# Computational notebook: mutating a minibinder against an HTH hxlR-type domain-containing protein

The target is an HTH hxlR-type domain-containing protein, and the binder is a 67-residue minibinder.

Target sequence: MKSNGEGSGVQVKTEFCPIVEAIRQIGGEWNMIVVRYLLDKPMGFNEILRNAKGMNSKTLSRVLKNLQGRSIVDRKIVSTQPFSVEYSLTEKGAALHTIMDELKRWGEVWVLSQGKQGTGPLITD

Starting binder, the first parent sequence: SEELRREARRLERQIVATFIKLLALSQQLADNPDDEEVKRAARRTKRRLRRLLREYDRVAAEIAAEQ

All structures and binding effects described here are computed by a structure prediction model, not measured, and real binding may differ.

## Lys39→Met

Lys39 sits on the binder's helix 2 and makes no steady contact with the target in the parent sequence. The mutation swaps a charged side chain for a greasy one of similar length.

The Lys39→Met variant shows unchanged binding, as predicted, and the parent sequence stays as it is. Met39 now rests against the target's Trp30, while binder residues Ser26 and Gln27 lose their packing on target Glu29 and Arg36. The new greasy contact is probably offset by those losses.

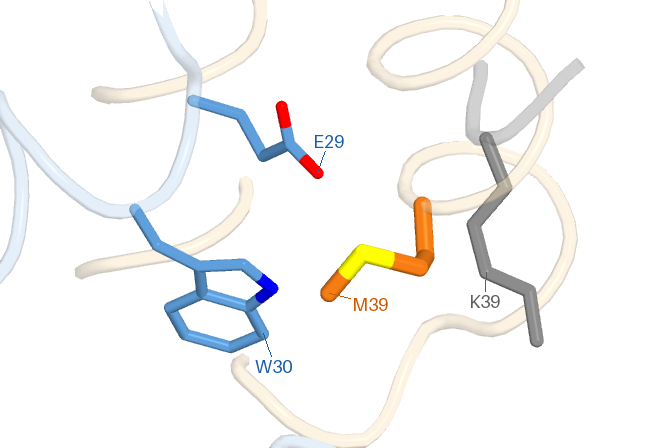
Close-up of Lys39→Met, with the old side chain in gray, the new one in orange, and the target's Glu29 and Trp30 in blue. Throughout, dashed lines are the polar contacts of just the one model drawn; the description keeps to bonds found in a majority of the models.

## Val16→Tyr with Tyr56→Val

Two mutations are made together. Val16, on helix 1, packs against the target's Ile19. Tyr56, on helix 2, packs against the target's Val20. The pair moves the aromatic ring from one helix to the other.

Once Val16→Tyr and Tyr56→Val are made, the binder is expected to grip the target more loosely than the parent sequence does, so neither is kept. The model settles on no reliable placement for this mutant, and its new contacts can't be read. A ring may be too bulky at 16, or missed at 56; this mutant can't separate the two.

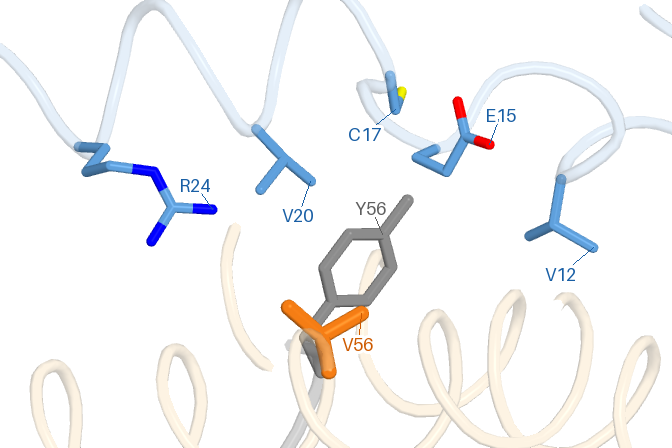
Close-up of Tyr56→Val, laid onto the earlier design's pose, with the target's Val12, Glu15, Cys17, Val20 and Arg24.

## Arg9→Leu

Arg9 lies near the start of helix 1 and has no steady contact with the target. Leucine removes its positive charge.

With Arg9→Leu in place, the target is predicted to be engaged as well as by the parent sequence, which is retained. Leu9 touches nothing steadily either. The one gain is elsewhere, where binder Leu29 comes to rest on the target's Trp30. A neutral result is unsurprising for a side chain that seems to take no part in the interface.

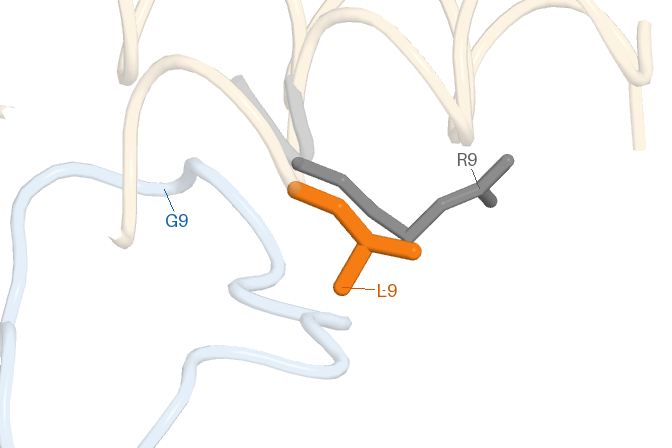
Close-up of Arg9→Leu, with the target's Gly9.

## Ala30→His

Ala30 is near the end of helix 1. Its small methyl group only grazes the target's Ile33, Arg36 and Tyr37.

Evaluated Ala30→His. This binder is predicted to bind more strongly than the parent sequence, and it becomes the new parent. His30 packs firmly against the same three target residues, though binder Gln27 loses its packing on Arg36. The likely reason is size: the larger aromatic side chain fills space that alanine leaves open beside Ile33 and Tyr37.

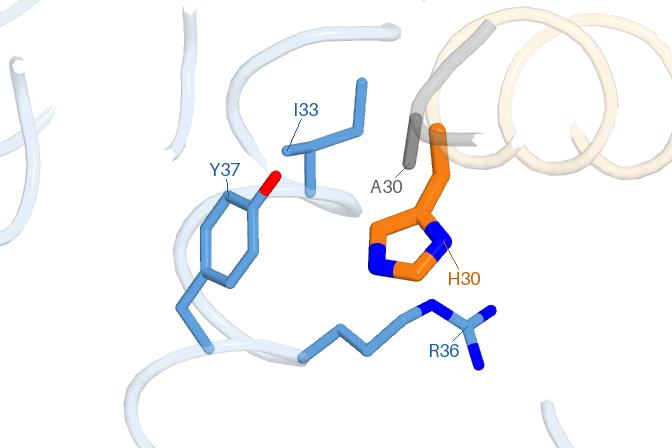
Close-up of Ala30→His, with the target's Ile33, Arg36 and Tyr37.

## Val16→Gly, Phe19→Asn and Lys46→Arg

Three mutations are combined. Val16 lightly touches the target's Ile19 and Ile23. Phe19, also on helix 1, is buried among the target's Ile23, Ile26, Gly27, Met32 and Met100. Lys46, on helix 2, packs on the target's Gly28 and forms a salt bridge with Glu29, but also sits near the like-charged Arg62.

[prediction] Val16→Gly, Phe19→Asn and Lys46→Arg in the binder — greatly weakens binding to the target. None is carried forward. The model gives no dependable pose, so the replacements' contacts stay unknown. Trading a large aromatic for a polar side chain in a greasy pocket is a plausible contributor, but the three effects can't be untangled.

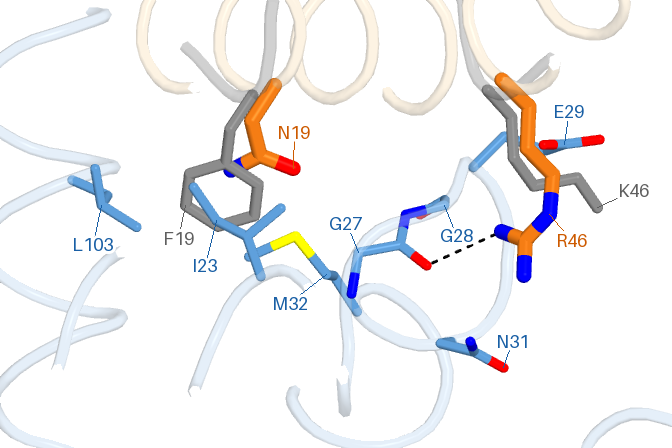
Close-up of Phe19→Asn and Lys46→Arg, with the target's Ile23, Gly27, Gly28, Glu29, Asn31, Met32 and Leu103.

## Ser26→Thr

Ser26, on helix 1, hydrogen-bonds to the backbone of the target's Glu29 and packs on Glu29 and Met32. Threonine keeps the hydroxyl and adds a methyl group.

The Ser26→Thr variant shows poorer predicted binding, and serine stays in the parent sequence. Thr26 packs on the target's Met32 and Ile33 but loses both the hydrogen bond and the packing at Glu29. Binder Leu29 also leaves Glu29. The extra greasy contact apparently doesn't repay the lost polar one.

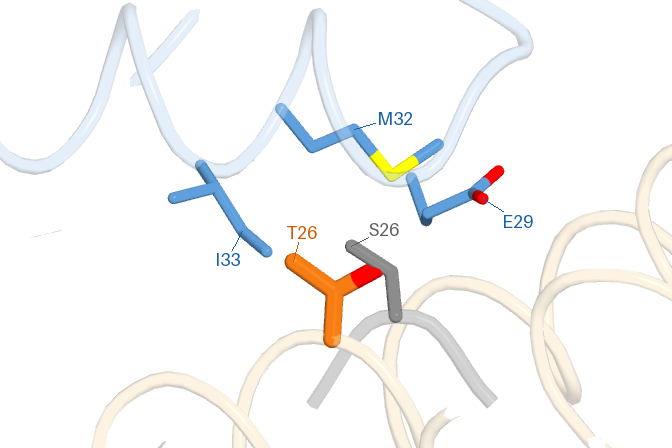
Close-up of Ser26→Thr, with the target's Glu29, Met32 and Ile33.

## Leu23→Val

Leu23, on helix 1, packs against the target's Met32, Met100 and Leu103. Valine is also greasy, but shorter.

Once Leu23→Val is made, the binder is expected to grip the target about as tightly as the parent sequence does, and leucine is retained. Val23 keeps only the Met32 contact. Preserving the greasy character may be enough here, even with less reach.

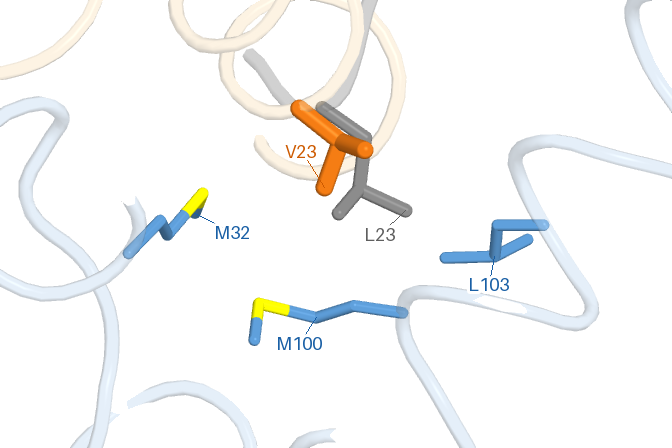
Close-up of Leu23→Val, with the target's Met32, Met100 and Leu103.

## Glu12→Asp

Glu12, on helix 1, packs against the target's Cys17 and Val20. Aspartate carries the same charge on a side chain one carbon shorter.

With Glu12→Asp in place, the target is predicted to be engaged far worse than by the parent sequence, so glutamate stays. No trustworthy pose emerges to show where Asp12 goes. Because the charge is unchanged, the shorter reach is the likelier culprit.

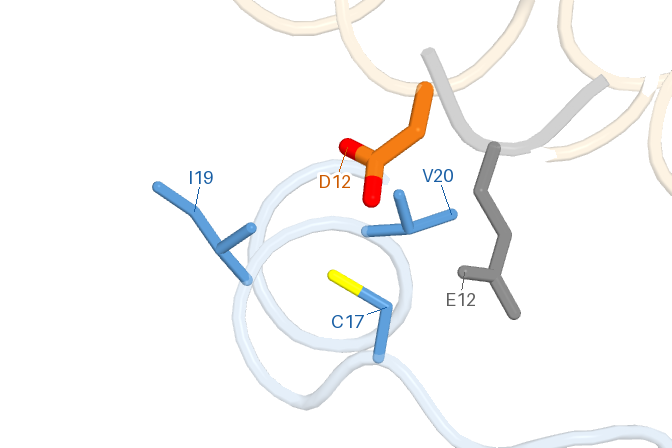
Close-up of Glu12→Asp, with the target's Cys17, Ile19 and Val20.

## Ser26→Arg, Lys39→Asn and Tyr56→Leu

Ser26 holds the target's Glu29 and Met32 as before. Lys39 only grazes the target's Gly54. Tyr56 packs on the target's Phe16 and Val20 and hydrogen-bonds to the backbone of Cys17.

Evaluated Ser26→Arg, Lys39→Asn and Tyr56→Leu. This binder is predicted to bind more weakly than the parent sequence, which is left unchanged. The whole binder shifts. Arg26 packs on Glu29 and hydrogen-bonds to the backbone of Gly27, Asn39 makes no steady contact, and Leu56 merely grazes Val20. Binder residues Ile15, Phe19 and Leu22 each lose a target contact. Leucine can't replace tyrosine's hydrogen bond, which may contribute, but the mutations aren't tested apart.

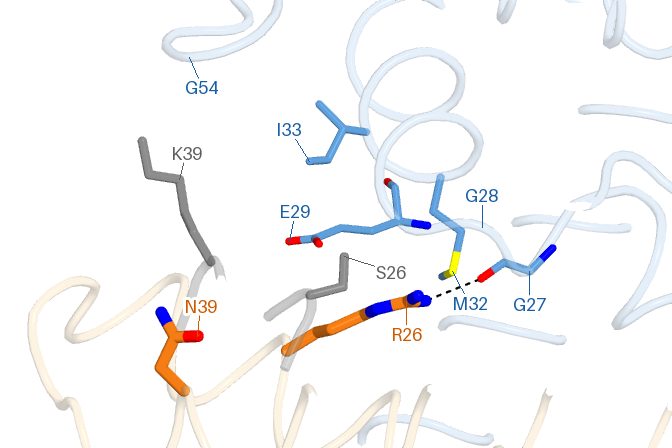
Close-up of Ser26→Arg and Lys39→Asn, with the target's Gly27, Gly28, Glu29, Met32, Ile33 and Gly54.

## Leu22→Asp

Leu22, on helix 1, packs against the target's Gly27, Gly28, Glu29 and Met32. Aspartate puts a negative charge there.

[prediction] Leu22→Asp in the binder — severely weakens binding to the target. Leucine remains. The new side chain has no reliable modelled position. A charge is a poor match for Met32, and it would also sit close to the like-charged Glu29.

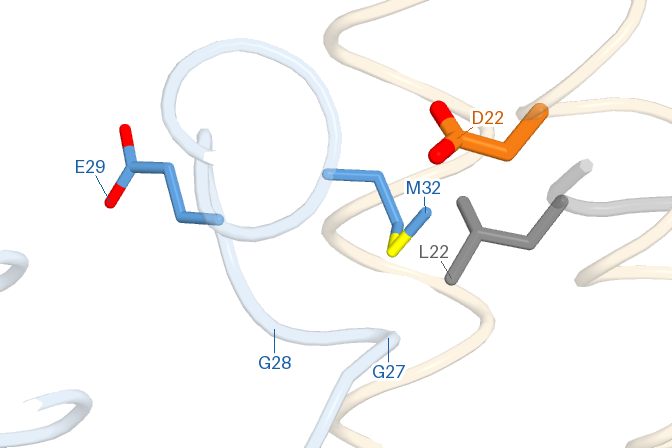
Close-up of Leu22→Asp, with the target's Gly27, Gly28, Glu29 and Met32.

## Ser26→Thr with Lys46→Gly

Threonine returns at position 26, this time with Lys46→Gly. Ser26 still contacts the target's Glu29 and Met32. Lys46 still pairs with Glu29, packs on Gly28 and lies near Arg62.

The Ser26→Thr, Lys46→Gly variant shows better predicted binding, and both mutations enter the parent sequence. Thr26 now packs on the target's Glu29, Met32 and Ile33 and hydrogen-bonds to Arg36. Gly46 only grazes Glu29, but binder Arg50 takes over the salt bridge to it. Some packing by binder Phe19 and Leu29 is lost. As threonine alone does worse, the gain seems to depend on removing Lys46, perhaps because Arg50 can then pair with Glu29.

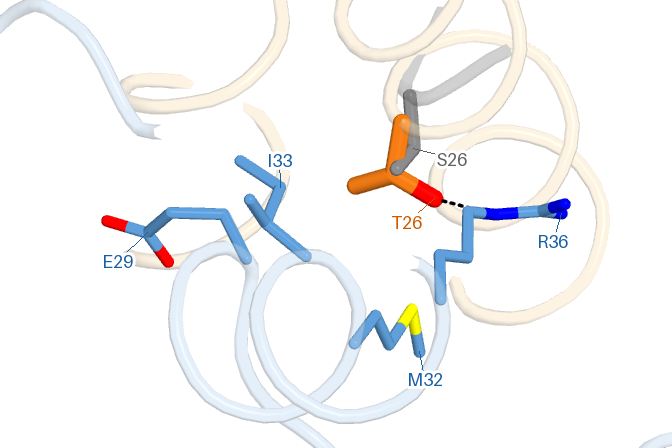
Close-up of Ser26→Thr, with the target's Glu29, Met32, Ile33 and Arg36.

## Gln27→Asn, Arg50→Lys and Leu53→Gln

Gln27, on helix 1, packs on and hydrogen-bonds to the target's Arg36. On helix 2, Arg50 forms the salt bridge with Glu29, and Leu53 lightly touches Val20 and Arg24.

Once Gln27→Asn, Arg50→Lys and Leu53→Gln are made, the binder is expected to grip the target more loosely than the parent sequence does. All three are dropped. Asn27 keeps the hydrogen bond but not the packing, Lys50 loses its steady contact, and Gln53 still only grazes the target. The lost salt bridge is a reasonable suspect, though not an isolated one.

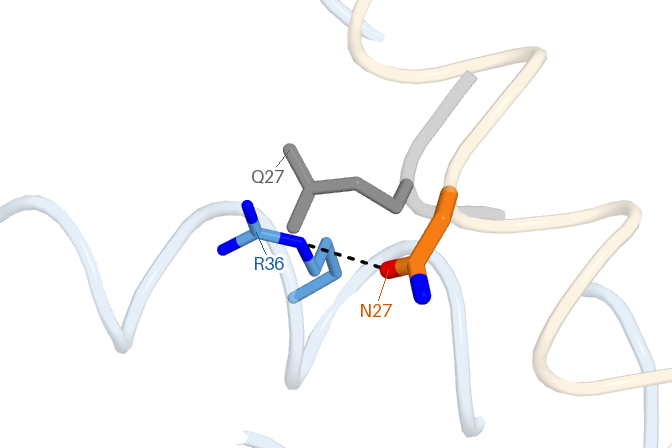
Close-up of Gln27→Asn, with the target's Arg36.

## Tyr56→Lys

Tyr56, on helix 2, packs against the target's Phe16 and Val20. Here it is changed alone, to a flexible, charged side chain.

With Tyr56→Lys in place, the target is predicted to be engaged worse than by the parent sequence, and tyrosine is kept. The pose shifts, and Lys56 only brushes the target's Glu15. Even an oppositely charged neighbor doesn't seem to make up for the lost aromatic packing.

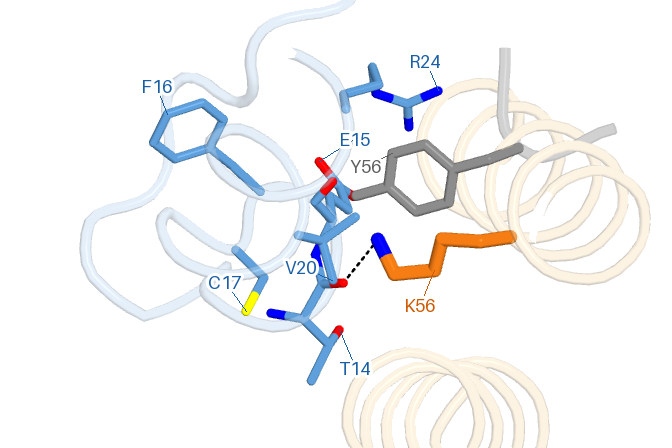
Close-up of Tyr56→Lys, with the target's Thr14, Glu15, Phe16, Cys17, Val20 and Arg24.

## Arg43→Trp with Leu53→Val

Both residues are on helix 2. Arg43 grazes the target's Glu29 and Trp30, and Leu53 grazes Val20 and Arg24.

Evaluated Arg43→Trp with Leu53→Val. This binder is predicted to bind far more weakly than the parent sequence, which stands. Yet Trp43 packs on Glu29 and Val53 packs on Arg24, both firmer contacts than before. The contacts don't explain the large loss, and the two mutations can't be told apart.

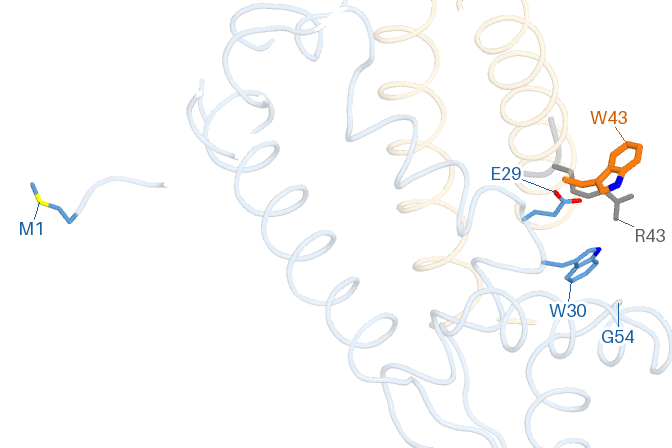
Close-up of Arg43→Trp, with the target's Met1, Glu29, Trp30 and Gly54.

## Ala42→Ser

Ala42, on helix 2, lightly touches the target's Glu29. Serine adds a small hydroxyl.

[prediction] Ala42→Ser in the binder — strengthens binding to the target. Serine joins the parent sequence. Ser42 touches Glu29 as lightly as alanine did, and the only gain is binder Thr26 packing on the target's Arg36. These contacts offer little explanation for the improvement.

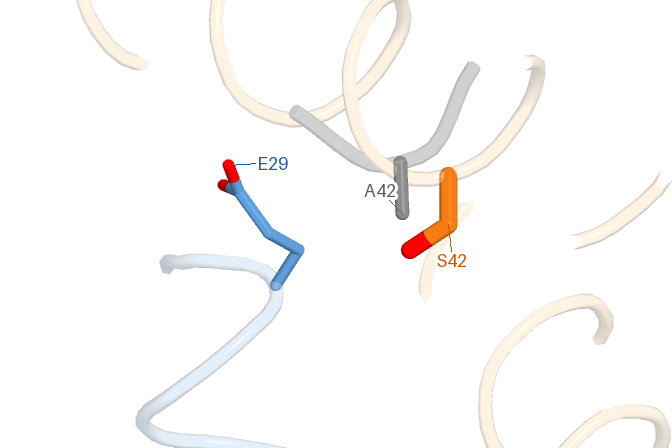
Close-up of Ala42→Ser, with the target's Glu29.

## Ala24→Val, Glu37→Arg and Leu53→Phe

Ala24, on helix 1, and Glu37, on helix 2, make no steady contact with the target. Leu53, on helix 2, grazes Val20 and Arg24.

The Ala24→Val, Glu37→Arg, Leu53→Phe variant shows better predicted binding, and all three are carried forward. Val24 and Arg37 still touch nothing steadily. Phe53 packs on the target's Val20, Ile23 and Arg24, and binder Arg43 gains packing on Trp30. Phenylalanine's greater size and greasiness suit Val20 and Ile23, so it may supply much of the gain, though it isn't tested alone.

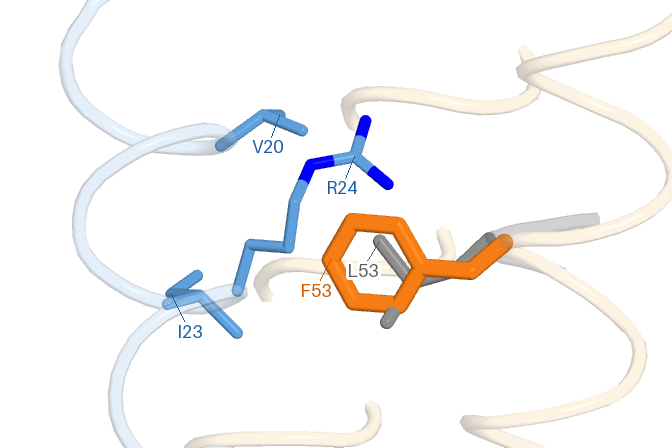
Close-up of Leu53→Phe, with the target's Val20, Ile23 and Arg24.

## Leu23→Val, in the updated parent

The earlier valine mutation is repeated in the updated sequence, where Leu23 packs on the target's Met32 and Met100.

Once Leu23→Val is made, the binder is expected to grip the target about as tightly as the parent sequence does, and leucine again stays. Val23 keeps both methionine contacts, consistent with a site that accepts either greasy side chain.

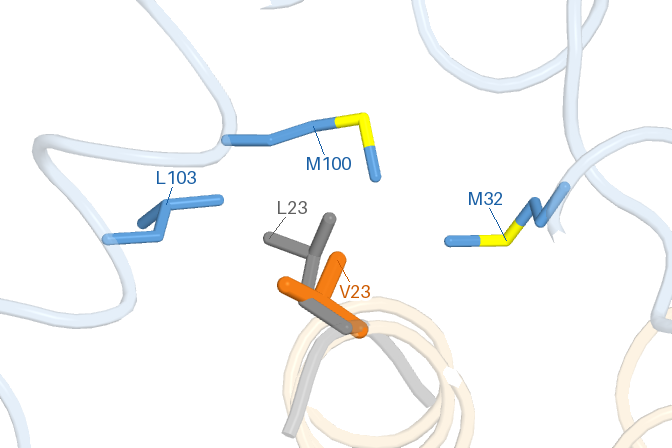
Close-up of Leu23→Val in the updated parent, with the target's Met32, Met100 and Leu103.

## Ile15→Phe, Leu29→Lys and Arg50→Ala

Ile15, on helix 1, packs on the target's Val20 and Ile23. Leu29, on the same helix, grazes Ile33 and Tyr37. Arg50, on helix 2, holds the salt bridge with Glu29.

With Ile15→Phe, Leu29→Lys and Arg50→Ala in place, the target is predicted to be engaged far worse than by the parent sequence, and none is kept. Phe15 retains Val20 but loses Ile23. Lys29 forms its own salt bridge with Glu29, while Ala50 reaches nothing. Contacts by binder Glu12, Phe19 and Arg43 also weaken. Replacing one salt bridge with another evidently doesn't rescue the combination, but no single cause can be named.

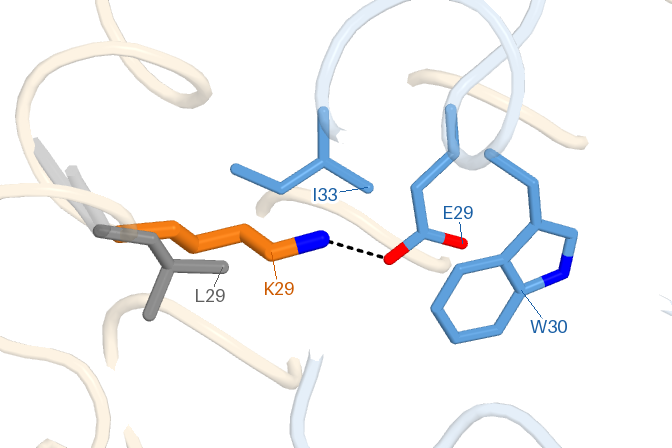
Close-up of Leu29→Lys, with the target's Glu29, Trp30 and Ile33.

## The best design

The overall best is the parent sequence left standing, with Ala24→Val, Ser26→Thr, Ala30→His, Glu37→Arg, Ala42→Ser, Lys46→Gly and Leu53→Phe. It is predicted to bind far better than the starting binder.

Final binder: SEELRREARRLERQIVATFIKLLVLTQQLHDNPDDERVKRASRRTGRRLRRLFREYDRVAAEIAAEQ

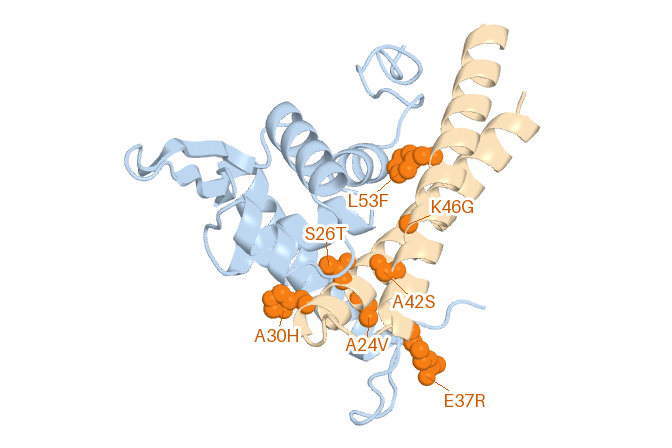
The whole final complex, target in pale blue and binder in pale orange, with side chains that differ from the start as orange spheres.

## What this target wants from a binder

The predictions favor a greasy face on helix 1. Ile15, Phe19, Leu22 and Leu23 cover the target's Ile23, Ile26, Met32 and Met100. Position 22 should avoid a negative charge, while position 23 accepts leucine or valine. Polar replacement of Phe19 looks risky, though it was tried only in company.

Around that face, size and reach matter. Position 12 favors glutamate over the shorter aspartate, and position 30 favors histidine over alanine. On helix 2, tyrosine is the best choice tried at 56: lysine does worse alone, and valine and leucine appear only in weaker combinations. Phenylalanine looks promising at 53, but also lacks a test of its own.

The target's charged residues want partners. Arg50 pairs with Glu29, and both mutants that lose this pairing are predicted to be weaker, though other changes accompany each. Threonine at 26 is favored with glycine at 46, not beside the original lysine. Serine at 42 helps for reasons the contacts don't show. Positions 9 and 39, on the fringe, tolerate a greasy substitution but offer little to gain.